Designing an antibody Fv against a MarR family regulator

A tyrosine sits at the heart of this site, in a short loop just past the end of a helix, with nonpolar side chains on one flank and a charged patch on the other. It belongs to a MarR family transcriptional regulator from Streptomycetaceae. All structures and outcomes here come from computational predictions assessed at the interface, not from measurements.

Target: MSSVTETALTARWVAVTRACAQINQAAERVLSERHGLCASAFEIMDVMARADGWIRAGELSSRASRSQPQVSRLLAQMVGAGYAERKPCSSDRRGFDVRLTPSGRELFSRSVDTMEAVLQEVAESSPEVRDVMGLTVTRE

Starting Fv: VH: QVQLQQPGAELVKPGASVKVSCKASGYTFTGNHIYWVKQRPGQGLEWIGRIYPSKDDTNYNQKFKGKATLTVDKSSSTAYMQLSSLTSEDSAVYYCAIRKYVLQGAFDYWGQGTSVTVSS VL: DIVMTQSQKFMSTSVGDRVSVTCKASQNILDLLAWYQQKPGQSPKALIYSATNRLSGVPDRFTGSGSGTDFTLTISNVQSEDLAEYFCQQFYGPTFTFGAGTKLELK

Structure prediction before any mutation:
Amino acid sequence: MSSVTETALTARWVAVTRACAQINQAAERVLSERHGLCASAFEIMDVMARADGWIRAGELSSRASRSQPQVSRLLAQMVGAGYAERKPCSSDRRGFDVRLTPSGRELFSRSVDTMEAVLQEVAESSPEVRDVMGLTVTRE
Amino acid sequence: QVQLQQPGAELVKPGASVKVSCKASGYTFTGNHIYWVKQRPGQGLEWIGRIYPSKDDTNYNQKFKGKATLTVDKSSSTAYMQLSSLTSEDSAVYYCAIRKYVLQGAFDYWGQGTSVTVSS
Amino acid sequence: DIVMTQSQKFMSTSVGDRVSVTCKASQNILDLLAWYQQKPGQSPKALIYSATNRLSGVPDRFTGSGSGTDFTLTISNVQSEDLAEYFCQQFYGPTFTFGAGTKLELK
């Protein structure tokens, strides 16, 4: 017999990793198809939407748990598409404040509805996701 | 299918105004920006501005502020660009276009263009 | 505004050739660049987004490359229907700008 012993923590870590992969794969597909968004763009929009008004671009990077270059690229895409705007920081000429535009807030609101539906669907179709997240599937 | 329908030509006098239409179909009109682009014969393309229909959110190229005014009629899914105080410099083909997907950096769909001719 | 320079206005080619159209940005625009094709009497058609990604339905003989300030559209095995004008455009913003275009002609 194999001498390999799997611990409860190792098994849970593997399960959590697989559950996250399932959710992320479904989210990327549906956000891309319905809104032309990636999950990273959704996350950055979420941070901006939760901010009260303008947020510093540097703070956006730290709160999104994404690298500064990745956030900078996504902001440039969203500004160019009209869903975000930036202005020079009054206290730091090299810094920028950013926020969602009115169209950006509407896109984000629709994307939240999409994400809610995706999460519900994944939880319904994946016992592994339900088990890891402690969810009970609600049928409607 | 996404379609952006524009009239083929407009002949106008100097000093007048013209309103170019762009009738959209095959996508959610209120959830996408509509962009306007100018092309003079033998010249490159110039972005004029954009409008987001459901929020009446507009942005203009500084070069066209005061020249172009962008509006929409949501009930007919039609975008409009009005050009004022026309001169020969305004004679061009004008396109409407959309970016259907936020992260794609391209205008995916274009109208067929409206040829505006300002004759003295 | 970000100036997009296409240094060659005309390029001569033959069917079956490989040609490269260049575009230079006046500042770093990351990879936020698109390429368009325009045939006489027609509206522009998007070919490439984000410098390297073909749009759906674009033949794989069209290849985009580059980042930062220097970008190239390469057409391998040129076909007669590829004889058109090609424009680059930056999406770095906030104002979009286009290159002046490069017309691909028969020798």
């Amino acid at each position: 017999m194999s001498s390999v012993t799997e611990t409860a923590l190792t098994a849970r870590w593997v399960a959590v990793t697989r559950a996250c992969a399932q959710i992320n794969q479904a989210a990327e597909r549906v956000l891309s198809e319905r809104h032309g968004l990636c999950a990273s763009a959704f996350e950055i929009m979420d941070v901006m939407a939760r901010a009260d008004g303008w947020i510093r671009a540097g703070e956006l990077s730290s709160r999104a748990s994404r690298s500064q270059p990745q956030v900078s690229r996504l902001l440039a895409q969203m500004v160019g598409a009209g869903y975000a705007e930036r202005k020079p920081c009054s206290s730091d000429r090299r810094g920028f404040d950013v926020r969602l535009t009115p169209s950006g807030r509407e896109l984000f609101s629709r994307s939240v509805d999409t994400m809610e539906a995706v999460l519900q669907e994944v939880a319904e179709s994946s016992p592994e996701v339900r088990d890891v997240m402690g969810l009970t599937v609600t049928r409607e | 299918q996404v379609q952006l329908q524009q009239p083929g030509a407009e002949l106008v006098k100097p000093g007048a105004s013209v309103k170019v239409s762009c009738k959209a179909s095959g996508y959610t009109f209120t959830g996408n920006h509509i962009y306007w682009v100018k092309q003079r014969p033998g010249q490159g393309l110039e972005w004029i501005g954009r409008i987001y229909p459901s929020k009446d959110d507009t942005n203009y190229n500084q070069k066209f502020k005061g020249k172009a005014t962008l509006t929409v009629d949501k009930s007919s899914s039609t975008a409009y660009m009005q050009l004022s105080s026309l001169t020969s410099e305004d004679s061009a083909v004008y396109y409407c276009a959309i970016r259907k997907y936020v992260l794609q950096g391209a205008f995916d769909y274009w109208g067929q263009g409206t040829s505006v001719t300002v004759s003295s | 505004d970000i100036v997009m320079t296409q240094s060659q206005k005309f390029m001569s080619t033959s069917v079956g050739d490989r040609v490269s159209v260049t575009c230079k940005a006046s500042q770093n625009i990351l990879d936020l660049l698109a390429w368009y094709q325009q045939k006489p009497g027609q509206s522009p058609k998007a070919l490439i987004y984000s410098a390297t990604n073909r749009l759906s339905g674009v033949p794989d003989r069209f290849t985009g490359s580059g980042s930062g300030t220097d970008f190239t559209l390469t057409i391998s095995n040129v076909q007669s229907e590829d004889l058109a004008e090609y424009f680059c455009q930056q999406f770095y913003g906030p104002t979009f700008t286009f290159g002046a275009g490069t017309k691909l002609e028969l020798k």

Binder residues are marked HC (heavy chain) or LC (light chain), and unmarked residues belong to the target. Numbering runs sequentially along each chain.

The tyrosine is Y83. In the starting model, CDR-H1 meets it and the preceding A81 and G82, while CDR-H2 faces the helix carrying P102, S103, E106 and R110. CDR-H3 reaches the loop from G36 to C38, and the light chain lies along the helix from R73 to G80. This design is the current lead as the rounds begin.

Round 1. If the binder is edited by HC K55N, it is predicted to bind about as strongly. The lysine lies against P102 and E106, whereas the shorter asparagine hydrogen bonds to E106. Bonds to S103 appear from HC H33 and HC D57, but those from HC R50 to G80 and HC Y52 to E106 disappear. The exchange looks even, and the current lead stays.

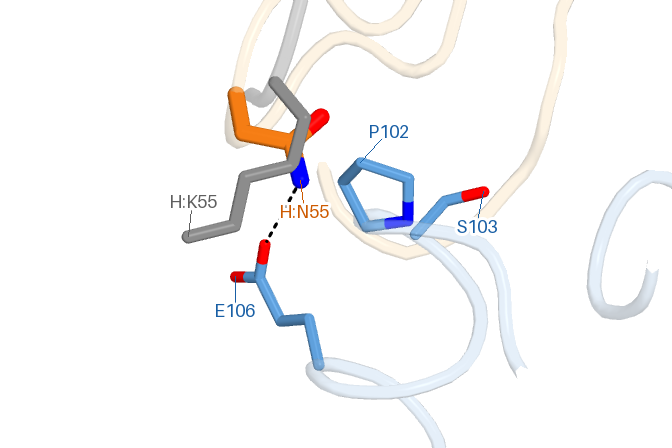
HC K55N beside P102, S103 and E106, with the old side chain gray, the new one orange and the target's residues blue. The close-ups each come from a single predicted structure, whose polar contacts are dashed; the text counts only contacts that most of the models share.

Round 2. In the presence of HC R50F+K55Y, predicted binding appears greatly diminished. HC R50 normally donates a hydrogen bond to the G80 backbone, which a phenylalanine side chain cannot do, and the tyrosine puts a bulky ring where lysine meets P102 and E106. The variant has no reliably modelled placement, so its contacts cannot tell us which change matters. The pair is dropped.

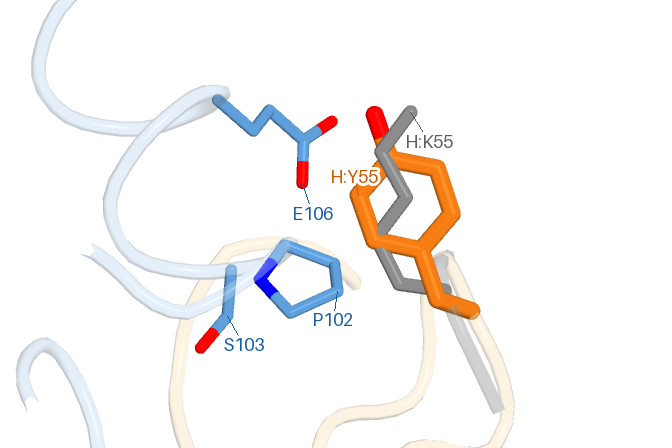
HC K55Y with P102, S103 and E106.

Round 3. With HC H33W, the modelled association seems to improve. Tryptophan keeps the histidine's hydrogen bond to the A81 backbone and its contact with G82 and Y83, and also reaches S103. The larger ring probably covers more of this loop while still offering an NH donor. Although HC Y52 eases away from E106 and LC L30 from R73, this variant becomes the current lead.

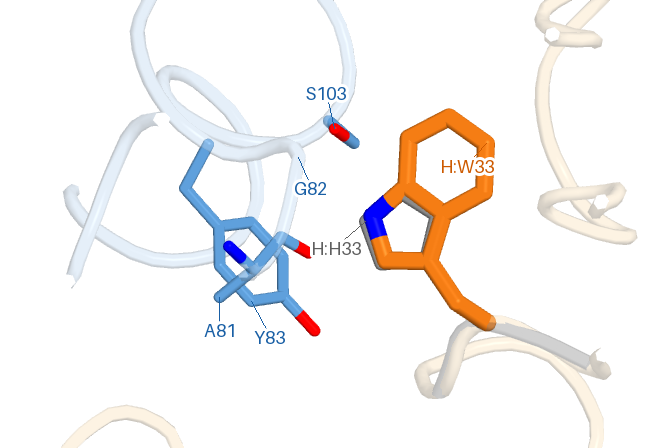
HC H33W with A81, G82, Y83 and S103.

Round 4. Carrying HC R50V+LC L32R, the predicted complex appears far less stable than the current lead. Valine cannot supply the bond to G80. Arginine replaces a leucine resting on A76 and Q77, and may bring positive charge too near R73. Both explanations are inferences, since the prediction settles on no dependable arrangement. Neither change is kept.

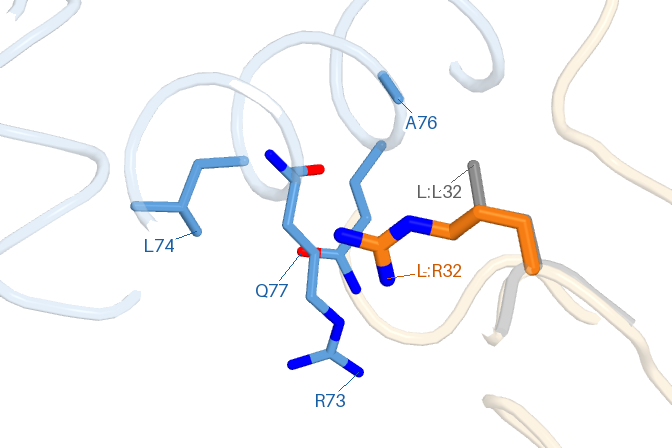
LC L32R, laid onto the earlier design's pose, with R73, L74, A76 and Q77.

Round 5. Engineered into the current lead, HC Y52H+LC S50I roughly preserves predicted binding. Histidine still sits against Y83 and S103 but lacks the tyrosine's hydrogen bonds to E106 and R110, while HC D57 gains one to S103. The isoleucine, like the serine, only grazes R73 and Q77. The lost bonds seem dispensable or compensated here, and the current lead stands.

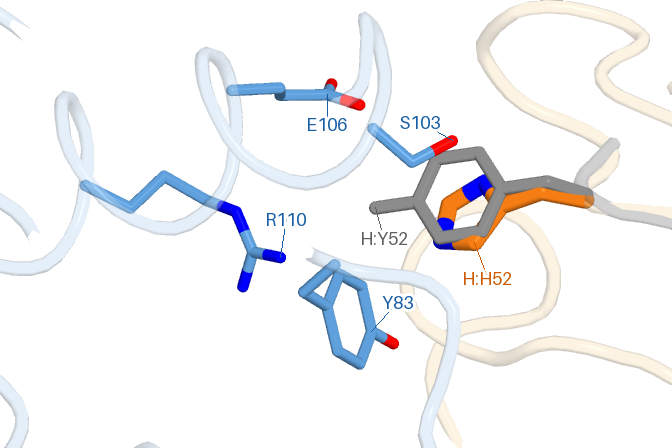
HC Y52H with Y83, S103, E106 and R110.

Round 6. If the binder is edited by LC F91S, it is expected to bind just about as strongly. The phenylalanine merely brushes A76 and G80, and the serine brushes only G80. Elsewhere, LC S50 gains a hydrogen bond to R73 and HC R99 loses contact with A81. The ring apparently contributes little to the interface, and the change is not adopted.

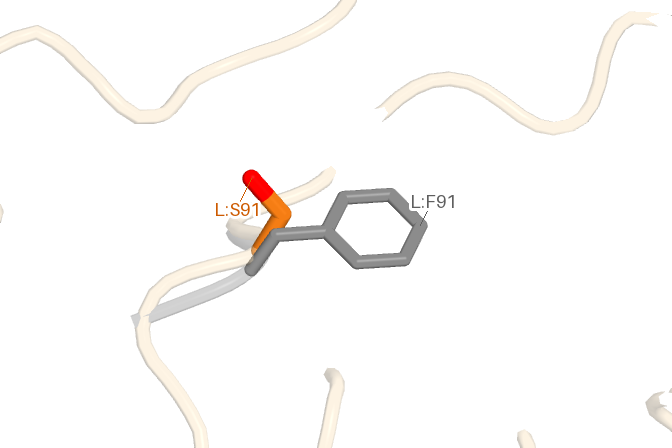
LC F91S, with no target residue close enough to be drawn.

Round 7. In the presence of HC W33V, computed binding appears sharply diminished. Valine touches Y83 but gives up G82, S103 and the bond to the A81 backbone. Despite some new contacts elsewhere, the backbone bond between HC L103 and G36 also goes, as does the bond from HC Y52 to E106. Taken with round 3, this suggests the position needs a broad ring with a donor, so tryptophan stays.

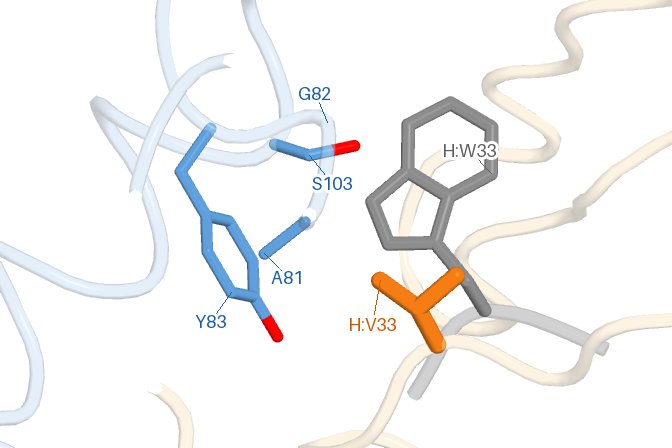
HC W33V with A81, G82, Y83 and S103.

Round 8. With HC V102W, the predicted association seems to hold. Valine contacts L37 and Y83, while tryptophan adds G36, M78, A81 and L107 and hydrogen bonds to the H35 and G36 backbones. However, HC Y52 loses its bonds to E106 and R110, and HC Y101 leaves G36. The ring evidently finds room, but the rearrangement may cancel its benefit. The current lead is retained.

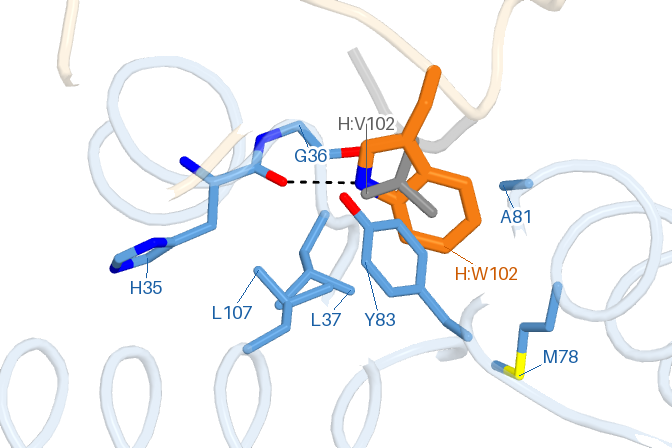
HC V102W with H35, G36, L37, M78, A81, Y83 and L107.

Round 9. Carrying HC K55Y+L103S, the modelled complex appears less stable than the current lead. The tyrosine keeps contact with E106 but not P102. The serine retains the backbone bond to Q77 but loses the leucine's packing against L37, C38 and Q77, and the backbone bond with G36 passes to HC V102. Lost nonpolar contact is a plausible cause, though the tyrosine may share the blame. Both changes are discarded.

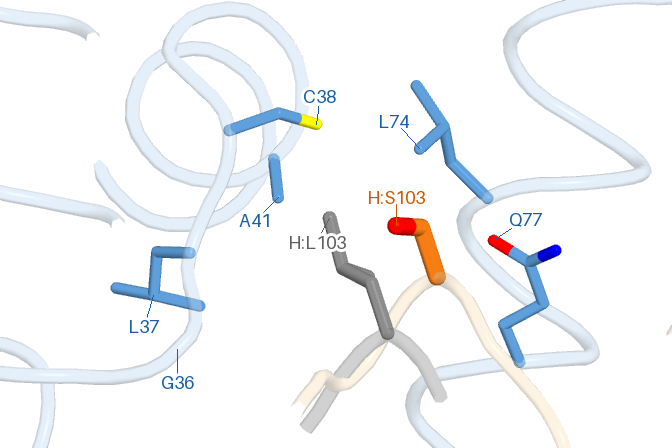
HC L103S with G36, L37, C38, A41, L74 and Q77.

Round 10. Engineered into the current lead, HC D57L loosens predicted binding. The aspartate sits at the fringe of T101, P102 and S103. Leucine makes firmer contact with P102, but its side chain cannot hydrogen bond to the polar groups nearby, and HC Y52 loses its bond to R110. Nonpolar contact alone seems a poor fit here, and the change is rejected.

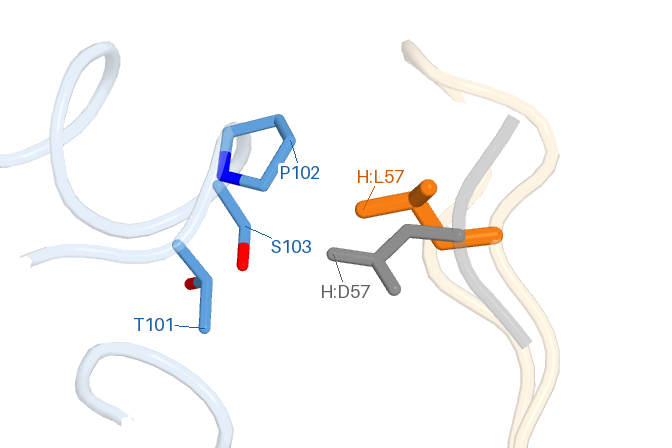
HC D57L with T101, P102 and S103.

Round 11. If the binder is edited by HC G31E+D57E, it is predicted to bind more strongly. Where glycine hardly reaches the target, HC E31 lies against R110 and forms a salt bridge with it. HC E57, one carbon longer than aspartate, rests on P102 and hydrogen bonds to both the backbone and side chain of S103. Either could explain the gain, so the credit goes to the pair, which joins HC W33 in the current lead.

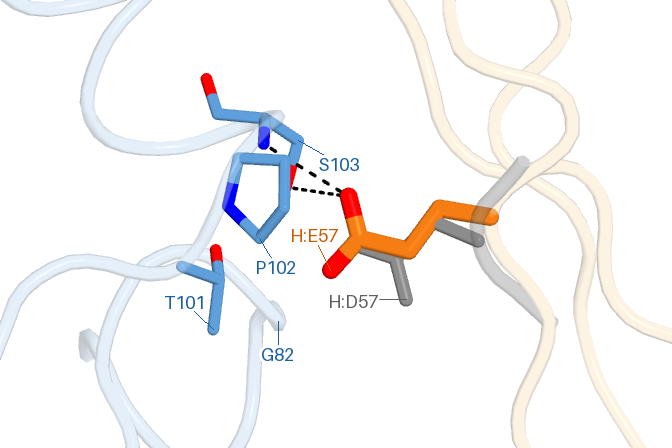
HC D57E with G82, T101, P102 and S103.

Round 12. In the presence of HC V102P+LC F91S, predicted binding appears essentially unaffected. Proline keeps Y83 and exchanges L37 for H35 and L107, while the serine again only skims G80. HC L103 trades C38 for M78, and contact is lost between HC Y52 and Y83 and between HC R99 and A81. The packing shifts without a clear benefit, so the current lead stays.

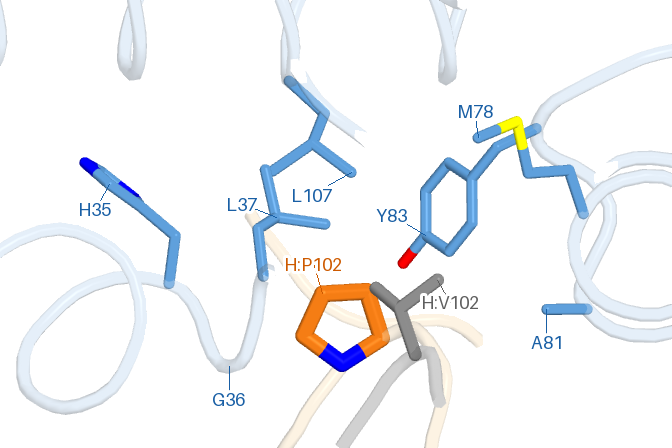
HC V102P with H35, G36, L37, M78, A81, Y83 and L107.

Round 13. With HC E57R+LC S50R, the modelled association seems to deteriorate severely. HC R57 still touches P102 but loses the glutamate's bonds to S103, as one might expect when a donor replaces an acceptor. LC R50 presses against R73, which the serine only grazes, bringing positive charges together. Lost bonds and repulsion may both contribute, and the pair is dropped.

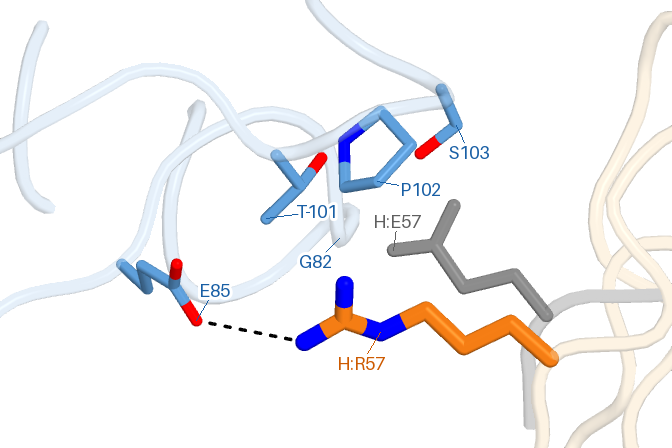
HC E57R with G82, E85, T101, P102 and S103.

Round 14. Carrying HC R50T+LC Y92N, the predicted complex appears less stable than the current lead. Threonine loses the arginine's bond to G80 and makes no lasting target contact, and asparagine scarcely reaches A76, where the tyrosine rests. Every variant replacing HC R50 has now fared worse, but always with a second change, so the arginine's importance is likely without being isolated. Neither change is kept.

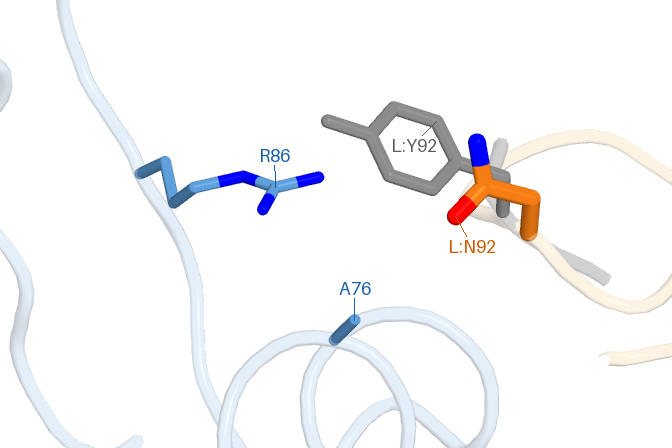
LC Y92N with A76 and R86.

Round 15. Engineered into the current lead, HC Y52R+LC F91P greatly loosens predicted binding. The arginine keeps contact with Y83 and S103, hydrogen bonds to S103 and forms a salt bridge with E106. It also sits close to the like-charged R110, and HC W33 loses contact with S103. The proline hardly touches G80. Since histidine and serine are tolerated at these respective positions, repulsion or a proline-distorted CDR-L3 may be responsible. The pair is discarded.

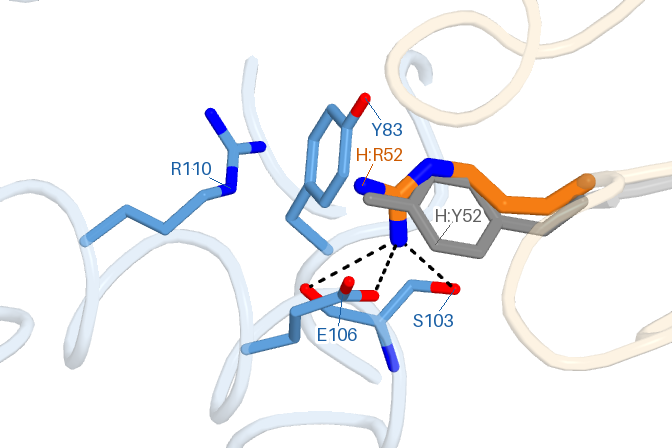
HC Y52R with Y83, S103, E106 and R110.

Round 16. If the binder is edited by HC V102P alone, it is expected to bind about as strongly. As in round 12, proline contacts H35, Y83 and L107 in place of valine's L37 and Y83, and HC L103 moves from C38 to M78. HC R99 also loses its bond to G80. This position seems to accept quite different nonpolar shapes, and valine stays.

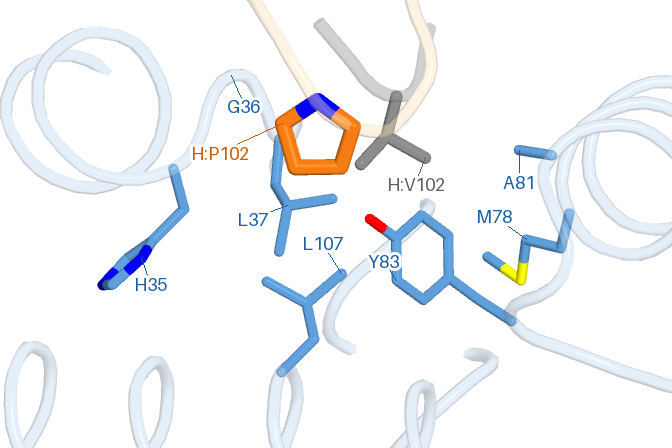
HC V102P with H35, G36, L37, M78, A81, Y83 and L107.

Round 17. In the presence of LC G93T, computed binding appears largely unaffected. Glycine has no steady contact with the target, and threonine just brushes V79 and R86, probably too lightly to matter. The current lead stands.

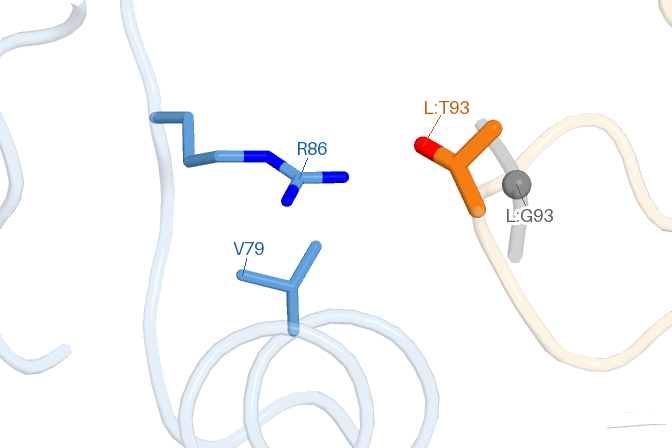
LC G93T with V79 and R86.

The best design overall is the one from round 11, carrying HC G31E+H33W+D57E. Its interface is modelled with confidence, and it is predicted to bind far better than the starting Fv.

Final Fv: VH: QVQLQQPGAELVKPGASVKVSCKASGYTFTENWIYWVKQRPGQGLEWIGRIYPSKDETNYNQKFKGKATLTVDKSSSTAYMQLSSLTSEDSAVYYCAIRKYVLQGAFDYWGQGTSVTVSS VL: DIVMTQSQKFMSTSVGDRVSVTCKASQNILDLLAWYQQKPGQSPKALIYSATNRLSGVPDRFTGSGSGTDFTLTISNVQSEDLAEYFCQQFYGPTFTFGAGTKLELK

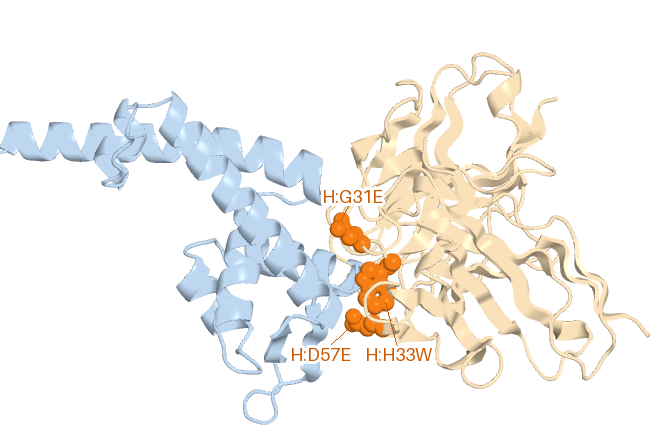
The whole final complex, with the target pale blue, the binder pale orange and the side chains that differ from the start shown as orange spheres.

For this target, the predictions most clearly favor a large ring with a hydrogen-bond donor at HC 33, covering G82 and Y83 and bonding to the A81 backbone. They also favor glutamates at HC 31 and HC 57, taken as a pair, to meet R110 and S103. Around these, the best model uses HC R50 and HC R99 to bond to the backbone near G80, HC Y52 against Y83 and S103, and HC L103 against L37 and C38. The light chain adds a salt bridge from LC D31 to R73 and covers A76 with LC L32 and LC Y92. These supporting residues seem worth keeping, although none is tested alone.

There is more freedom at HC 102, which accepts valine, proline or tryptophan, and HC N55, LC S91 and LC T93 are tolerated without predicted gain. The predictions argue against a small side chain at HC 33 or leucine at HC 57. On the less direct evidence of paired changes, they also argue against shortening HC R50 or HC L103, and against placing new positive charge beside R73 or R110.